# Swapping side chains on a minibinder for RWD domain-containing protein 2B

The target is RWD domain-containing protein 2B.

Target sequence: MVEMEQAEAQLSELDLLASMFPSENELIVNDQLALAELKDCIEKRTMEGRSSQVYFTINVSLDLSEAAVVTFSLSCILPFKYPTVLPEITVRSVSLSRSQQTQLNTDLIAYLQKNCLGDVCILNATEWVKEHAFDYVNIEALPSPARQSTAQPEDLAFTRLWIYSHHIYNKCKRRNILEWAKELSLTGFSMPGKPGVVCVEGPQSACEEFWSRLRKLNWKRILIRHREDIPLDGTAGGMEGQRKFPILEEKAFSVHGARGNHMDFGQLYQFLNARGCGDVFQMFFGVEGQ

Starting binder: KSREELLAEFNELMEEFKTLIEELKNSDDAAEKEELMEQIIALFQQIYEAMDLLEEMDDDDGDDDDDDDEDAEYYFFRFLDLFDEVNQ

The predicted pose of the binder on its target:
Amino acid sequence: MVEMEQAEAQLSELDLLASMFPSENELIVNDQLALAELKDCIEKRTMEGRSSQVYFTINVSLDLSEAAVVTFSLSCILPFKYPTVLPEITVRSVSLSRSQQTQLNTDLIAYLQKNCLGDVCILNATEWVKEHAFDYVNIEALPSPARQSTAQPEDLAFTRLWIYSHHIYNKCKRRNILEWAKELSLTGFSMPGKPGVVCVEGPQSACEEFWSRLRKLNWKRILIRHREDIPLDGTAGGMEGQRKFPILEEKAFSVHGARGNHMDFGQLYQFLNARGCGDVFQMFFGVEGQ
Amino acid sequence: KSREELLAEFNELMEEFKTLIEELKNSDDAAEKEELMEQIIALFQQIYEAMDLLEEMDDDDGDDDDDDDEDAEYYFFRFLDLFDEVNQ
Repeated sequence: MVEMEQAEAQLSELDLLASMFPSENELIVNDQLALAELKDCIEKRTMEGRSSQVYFTINVSLDLSEAAVVTFSLSCILPFKYPTVLPEITVRSVSLSRSQQTQLNTDLIAYLQKNCLGDVCILNATEWVKEHAFDYVNIEALPSPARQSTAQPEDLAFTRLWIYSHHIYNKCKRRNILEWAKELSLTGFSMPGKPGVVCVEGPQSACEEFWSRLRKLNWKRILIRHREDIPLDGTAGGMEGQRKFPILEEKAFSVHGARGNHMDFGQLYQFLNARGCGDVFQMFFGVEGQ
Repeated sequence: KSREELLAEFNELMEEFKTLIEELKNSDDAAEKEELMEQIIALFQQIYEAMDLLEEMDDDDGDDDDDDDEDAEYYFFRFLDLFDEVNQ
């Protein structure tokens, strides 16, 4: 009974994963015999005949830009008692050092144990990796075309702008922030709501052009709270090593306030800290740095 | 709450905020610093919510996007700027 329920859950989850990852290279069943045995055991209503555990690999791709894809492979072995016990998952990527890979796998196992024990959880694991993998990636190891600089020959500094706005609600303003950052090859993030926060980083001239465009829109209040200028020794390649963010994306956190429009500053801090920018939160909001 | 009561509460929170920032500055212990940061962020959340309520009380039902000098937000950021200057 319990063993048959476990087997049925395993096959049902695999069917779901096949529908969620339909491309030839997304879901790879490493042991086809184990899967055939599982199906046969379910059809015949007996666990006799299962000789090996279900083993498959899911490839998760994260797009940083049109030219750069980071791939993570989740090697998954389902114990016979799964989902009563956790699956055996190993995440690998060429974008991770050994220590980063170890830390990511340790944290994934902890997440699954805390949140998913007793339930099928491979989809949760893939979603967790998509949401957290950037926290572990060495940004300097990413392909250069994904972070193509719009540096001018006369650019002497890498710039990072930390911009406060009273609020950012207007959908056109939100879209312009994303489109202008992409056009100027700037990385960073945008947090809409109240307050609004925008961070852009890249060549000094590109950041200045972005700010020039942004401040021309109609805002209640917008200002640069903090500006970092990092001198460069004359090569555009040095700029890519200074980036703290892989792409400019819109971030949303849990909300607070009577109207649900204040973003959770604790989550913002955790996000910034994961990117090596926790000290900027302190400077941006008047709290002492590092 | 009246505007005067909320403003008093806001000012009290700001004094507590200043105290915690001084404690963070004077701490040499990483664990203590992390605890202080958690308290500071939670306090900042309360301050921001109080500031927003004060701002709503000051609205005249008109569009007020260009009048930053009278908003509670203006005084909040001006206080933070002065605080940074004093502690440099």

Every structure and binding effect described here is a computed prediction, not a measurement.

## Step 1: Leucine in place of Asp69

Is binding impaired by leucine in place of the binder's Asp69?

Result: No, it is predicted to be preserved. Neither side chain makes steady contact with the target from this loop position. The starting design remains the running best.

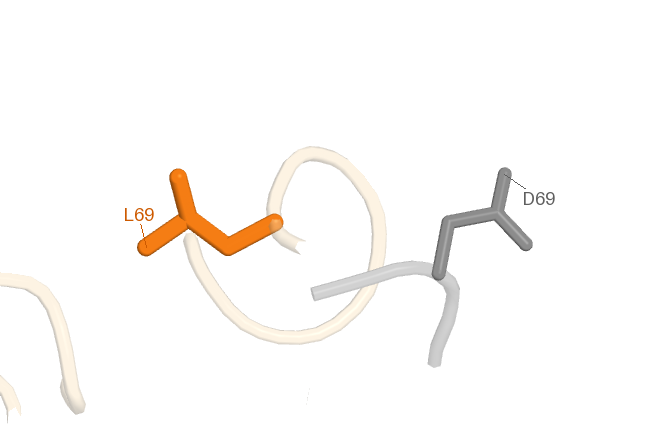
Leucine in place of Asp69, with the old side chain gray, the new one orange and no target residue (blue in other close-ups) near enough to draw. Here and below, any dashes link polar atoms that lie close in one sampled model; only those that persist from model to model count as bonds in the text.

## Step 2: Aspartate in place of Phe77

Does aspartate in place of Phe77 make a better binder than the running best?

Result: No, the predictions put them on par. In helix 3, Phe77 rests against the target's Tyr164 and Arg225. Aspartate instead forms a salt bridge with target Arg221, and the pose shifts, bringing binder Phe76 against target Tyr164 and His166. Gains and losses may cancel, and the swap is not kept.

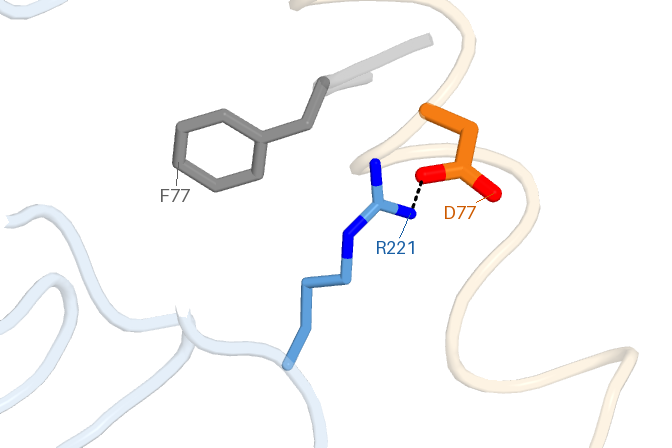
Aspartate in place of Phe77, with target Arg221.

## Step 3: Leucine in place of Tyr48, serine in place of Glu55

Does this variant bind less or more avidly than the running best?

Result: Less avidly, by prediction, so both swaps are dropped. In helix 2, Tyr48 lies against the target's Lys194, Pro195, His262 and Phe265, while Glu55 hydrogen-bonds to target His166 and pairs with Lys194 and Lys220. The variant cannot be placed reliably, but losing a broad ring and a complementary charge could each cost something.

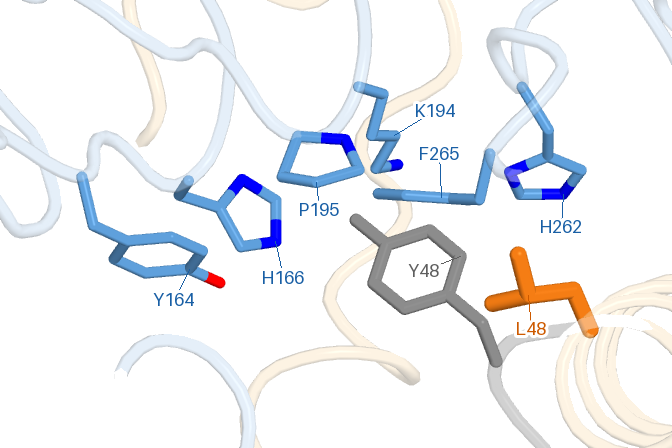
Leucine in place of Tyr48, with target Lys194, Pro195, His262 and Phe265.

## Step 4: Arginine in place of Lys25, asparagine in place of Gln45

Could these two swaps weaken the interaction?

Result: Unlikely; it is expected to stay similar. Lys25, in helix 1, only grazes target Glu288. Gln45, in helix 2, touches target His256 and Phe265 and hydrogen-bonds to the backbone of Met263 and Phe265. Both swaps conserve the side chain's chemistry, which may explain the tolerance, though the new pose is uncertain. Neither is carried forward from this step.

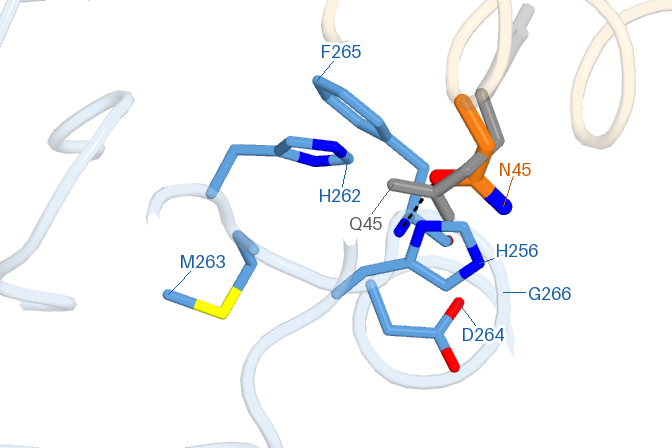
Asparagine in place of Gln45, with target His256, Met263 and Phe265.

## Step 5: Glutamate in place of Asp52, glutamine in place of Asp81

How does predicted affinity change with this pair?

Result: It falls, and the pair is discarded. Asp52, in helix 2, forms a salt bridge with target Lys194 and a hydrogen bond with His262. Asp81, in helix 3, pairs with target Arg225. Glutamate may be too long for the first site, and glutamine lacks the charge for the second, but there is no dependable pose to confirm either idea.

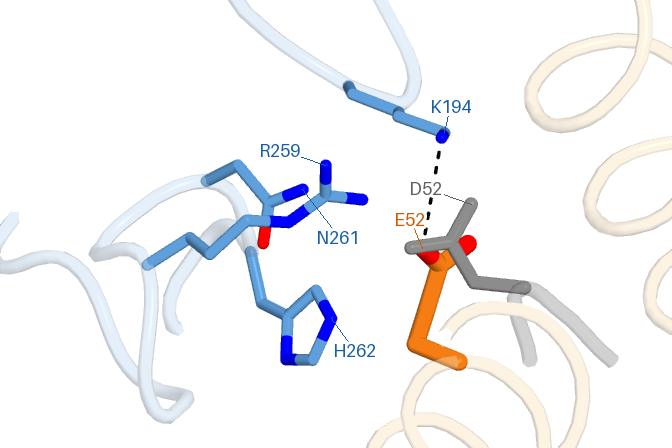
Glutamate in place of Asp52, with target Lys194, Arg259, Asn261 and His262.

## Step 6: Tyrosine in place of Asp64, asparagine in place of Asp65

Is binding impaired by replacing these two loop aspartates?

Result: No, predicted binding is preserved. Asp64 just brushes target Lys220 and Asp65 has no lasting contact, so there is probably little to lose. The variant's own contacts are unresolved, and the running best is unchanged.

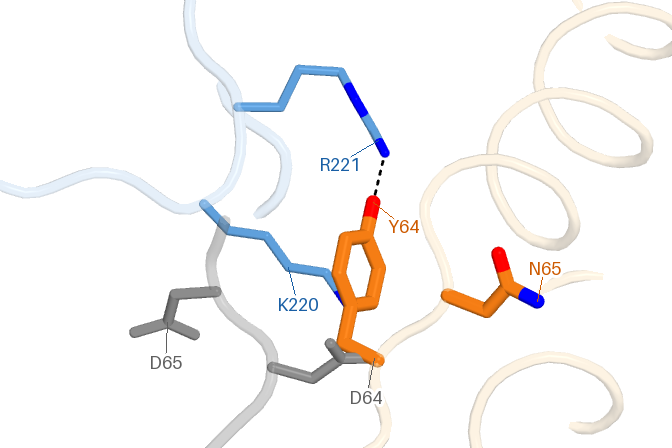
Tyrosine and asparagine in place of Asp64 and Asp65, with target Lys220 and Arg221.

## Step 7: Arginine in place of Ile21

Is the version with arginine in place of Ile21 a better binder than the running best?

Result: Yes, it is predicted to be better. From helix 1, isoleucine hardly reaches the target's Val287 and Glu288. Arginine lies against Val287 and hydrogen-bonds to the backbone of target Gly286, so its length and polar tip seem to suit this loop. The pose also shifts: binder Phe44 meets target Val287, and binder Tyr48 gains a hydrogen bond to target Tyr164. Arg21 joins the running best.

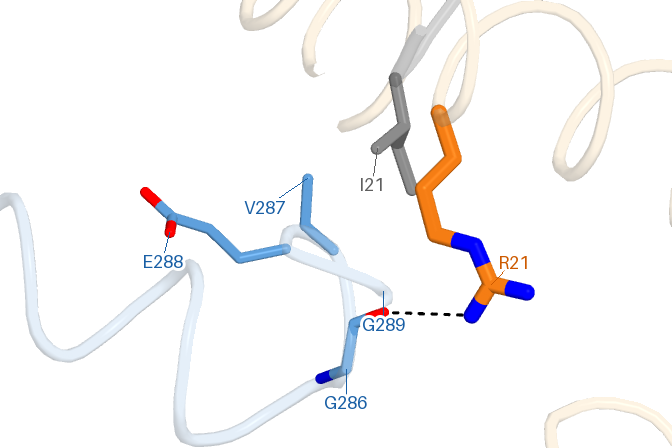
Arginine in place of Ile21, with target Gly286, Val287 and Glu288.

## Step 8: Phenylalanine in place of Gln45

Could phenylalanine in place of Gln45 weaken the interaction?

Result: Yes, the prediction is that it does. No trustworthy pose emerges, but phenylalanine cannot make glutamine's hydrogen bonds to the target backbone at Met263 and Phe265. Together with the tolerated asparagine in step 4, this suggests the site prefers an amide to a bulky ring. Gln45 stays.

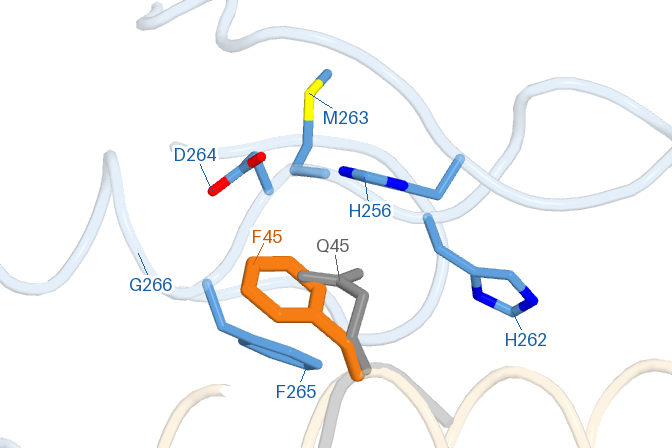
Phenylalanine in place of Gln45, overlaid on the earlier pose, with target His256, Met263 and Phe265.

## Step 9: Glutamate in place of Phe44

What happens to predicted affinity with glutamate in place of Phe44?

Result: It falls sharply. Phe44, in helix 2, nestles among the target's Phe265, Phe285 and Val287. The variant's placement is uncertain, but the likely problem is losing that packing and offering a charge to an oily patch that cannot compensate for it. Phe44 stays.

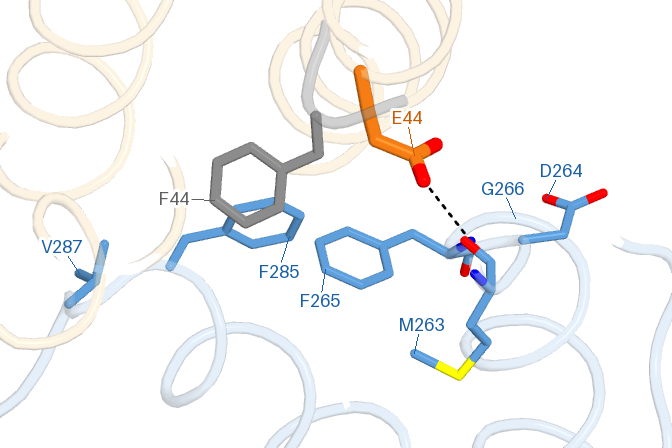
Glutamate in place of Phe44, with target Phe265, Phe285 and Val287.

## Step 10: Glutamate in place of Asp52, isoleucine in place of Phe83

Is binding impaired by these two swaps?

Result: Yes, predicted binding is impaired, and neither is kept. In the running best, Asp52 pairs with target Lys194 and Arg259, while Phe83, in helix 3, has no steady contact. The variant gives no reliable pose. Glutamate at position 52 also features in the decline at step 5, hinting that length matters here, although it is never tested alone.

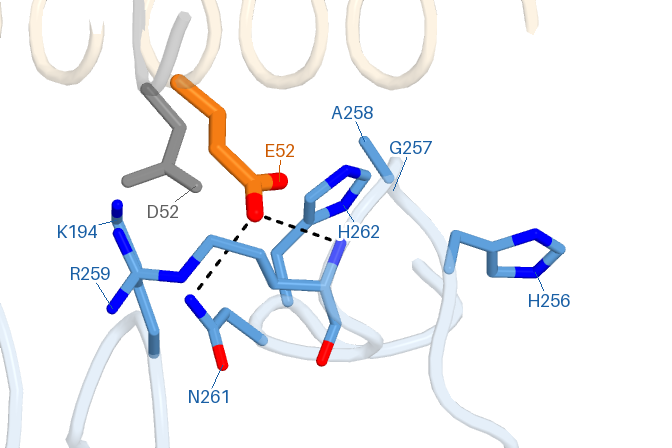
Glutamate in place of Asp52, with target Lys194, Arg259 and His262.

## Step 11: Tyrosine in place of Phe17, isoleucine in place of Asp66

Does this pair make a better binder than the running best?

Result: No, it is predicted to be poorer. In helix 1, tyrosine keeps Phe17's contact with target Val287 and adds a hydrogen bond to the backbone of Gly286. However, the pose shifts and binder Arg21 loses those same contacts, so the two side chains may compete. Loop position 66 has no steady contact before or after. Both swaps are dropped.

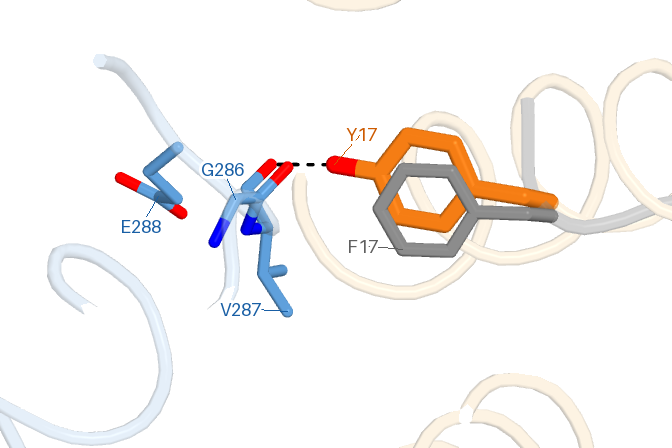
Tyrosine in place of Phe17, with target Gly286, Val287 and Glu288.

## Step 12: Tyrosine in place of Gln45, valine in place of Tyr48

Does this helix 2 variant bind less or more avidly than the running best?

Result: Far less avidly, by prediction, so it is set aside. Its contacts cannot be assigned with confidence. Tyrosine probably disrupts Gln45's hydrogen bonds to the target backbone, while valine lacks both the ring that Tyr48 lays on target Pro195 and Phe265 and the hydroxyl it offers to Tyr164.

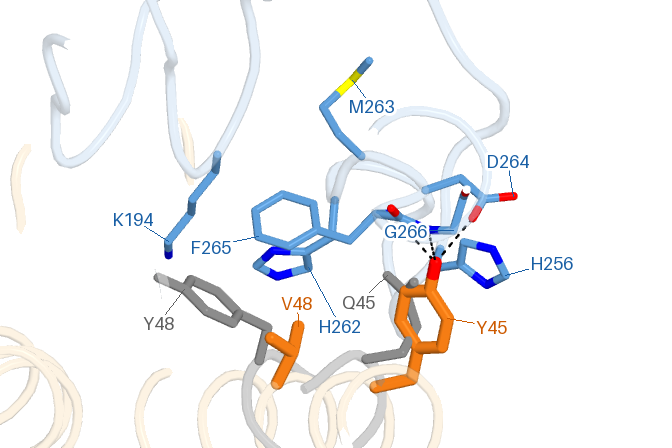
Tyrosine and valine in place of Gln45 and Tyr48, with target Lys194, His256, His262 and Phe265.

## Step 13: Arginine in place of Glu55

Could arginine in place of Glu55 weaken the interaction?

Result: Yes, it is expected to. Glu55 forms a salt bridge with target Lys194. The new pose is unclear, but reversing the charge would plausibly turn that attraction into repulsion. Glu55 stays.

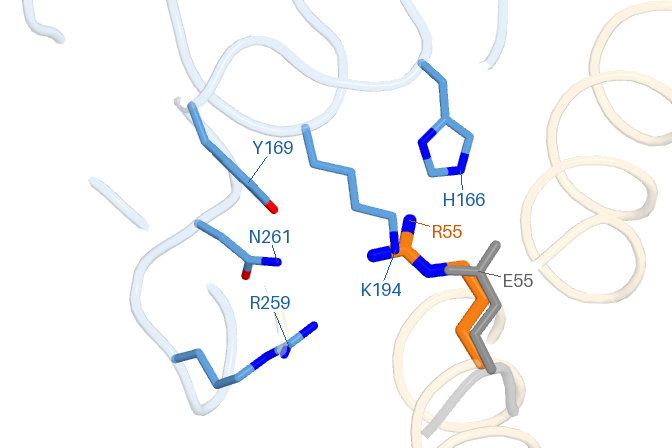
Arginine in place of Glu55, overlaid on the earlier pose, with target His166, Lys194 and Arg259.

## Step 14: Phenylalanine in place of Asp69

How does predicted affinity respond to phenylalanine in place of Asp69?

Result: It holds steady. As in step 1, this loop position finds no lasting partner on the target. The pose shifts and binder Glu55 gains a salt bridge with target Lys220, without evident benefit. The swap is not kept.

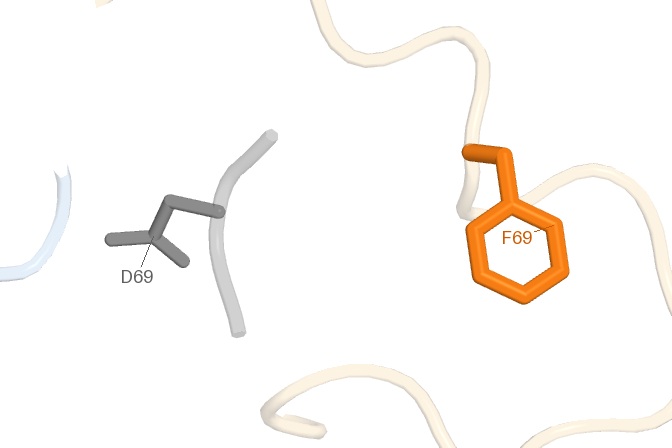
Phenylalanine in place of Asp69, with no target residue close enough to show.

## Step 15: Tyrosine in place of Leu24, glycine in place of Asp66

Is binding impaired by this pair of swaps?

Result: Not at all; it is predicted to be enhanced. Leu24, in helix 1, only skims target Val287. Tyrosine reaches further, lying against the target's Gln282, Val287 and Glu288 and hydrogen-bonding to Gln282, though binder Phe17 loses its packing against Val287. Position 66 still makes no steady contact, so tyrosine is the likelier contributor, but the swaps are not tested separately. Both join the running best.

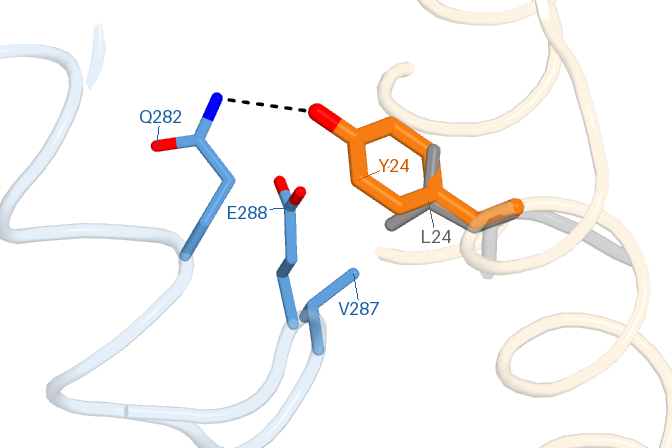
Tyrosine in place of Leu24, with target Gln282, Val287 and Glu288.

## Step 16: Arginine in place of Lys25 and of Glu56

Is the version with these two arginines a better binder than the running best?

Result: Yes, it is predicted to be far better. Where Lys25 only grazes the target, Arg25 hydrogen-bonds to the backbone of its Gly286 and Val287. In helix 2, Glu56 has no steady contact, whereas Arg56 lies against target Arg259 despite their like charges. Binder Glu49 also gains contact with target Gly257 and hydrogen bonds to His262 and the Ala258 backbone. Either swap or both could be responsible, and both are kept.

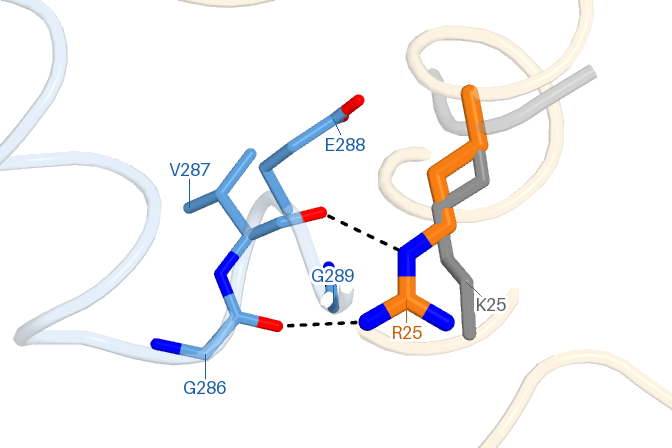
Arginine in place of Lys25, with target Gly286, Val287 and Glu288.

## Step 17: Leucine in place of Phe17 and of Asp69

Does the variant with these two leucines bind less or more avidly than the running best?

Result: Much less avidly, by prediction. Both original residues touch the target only lightly, and neither leucine makes steady contact, so direct contacts do not explain the drop. The pose shifts, however, and binder Arg25 loses its hydrogen bonds to the target backbone. Since leucine at position 69 alone is neutral in step 1, suspicion falls on losing Phe17, which may help position helix 1. Neither swap is kept.

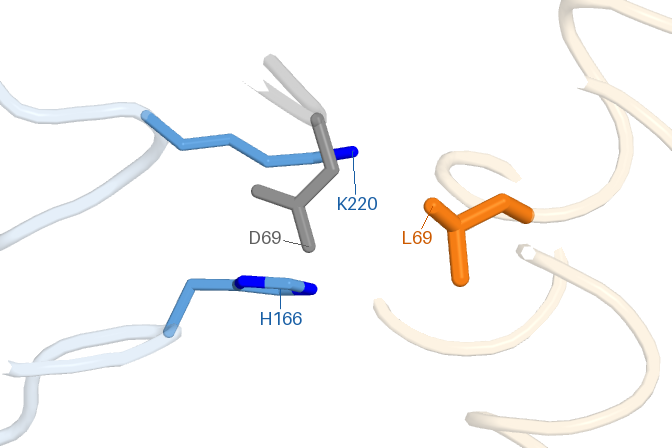
Leucine in place of Asp69, with target His166 and Lys220.

## The final design

The overall best comes from step 16 and is predicted to bind far better than the start. It carries Arg21, Tyr24, Arg25, Arg56 and Gly66, and its interface is modelled with confidence.

Final binder: KSREELLAEFNELMEEFKTLREEYRNSDDAAEKEELMEQIIALFQQIYEAMDLLERMDDDDGDDDGDDDEDAEYYFFRFLDLFDEVNQ

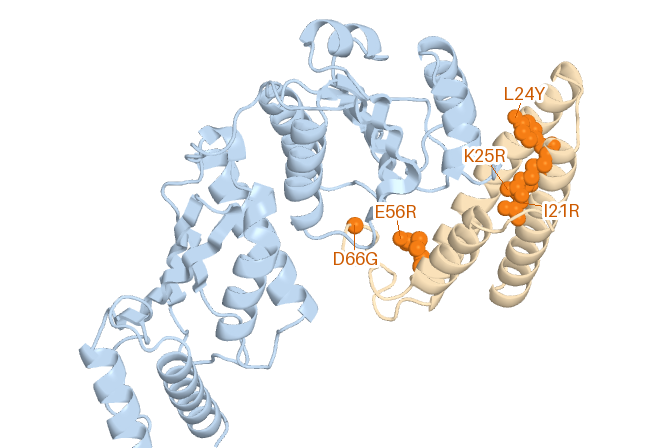
The final complex, with the target pale blue, the binder pale orange and the changed side chains as orange spheres.

## What this target wants from a binder

The predictions favor a hydrophobic center on helix 2, where Met37, Ile41 and Phe44 cover the target's Phe265, Tyr269, Phe281, Phe285 and Val287. Beside it, they favor an amide at position 45 for hydrogen bonds to the target backbone, tyrosine at 48, and acidic residues at 52 and 55 facing target Lys194, probably with the shorter aspartate at 52.

On helix 1, they favor long side chains that can hydrogen-bond: arginines at 21 and 25 for the target backbone around Gly286, and tyrosine at 24 for target Gln282. Binder position 77 and loop positions 64, 65 and 69 appear tolerant of the swaps tried.

The predictions argue against a negative charge at 44, an aromatic ring at 45 and a positive charge at 55. With less certainty, because the evidence comes from paired swaps, they also argue against shrinking Tyr48, lengthening Asp52 or replacing Phe17, even though Phe17 hardly touches the target.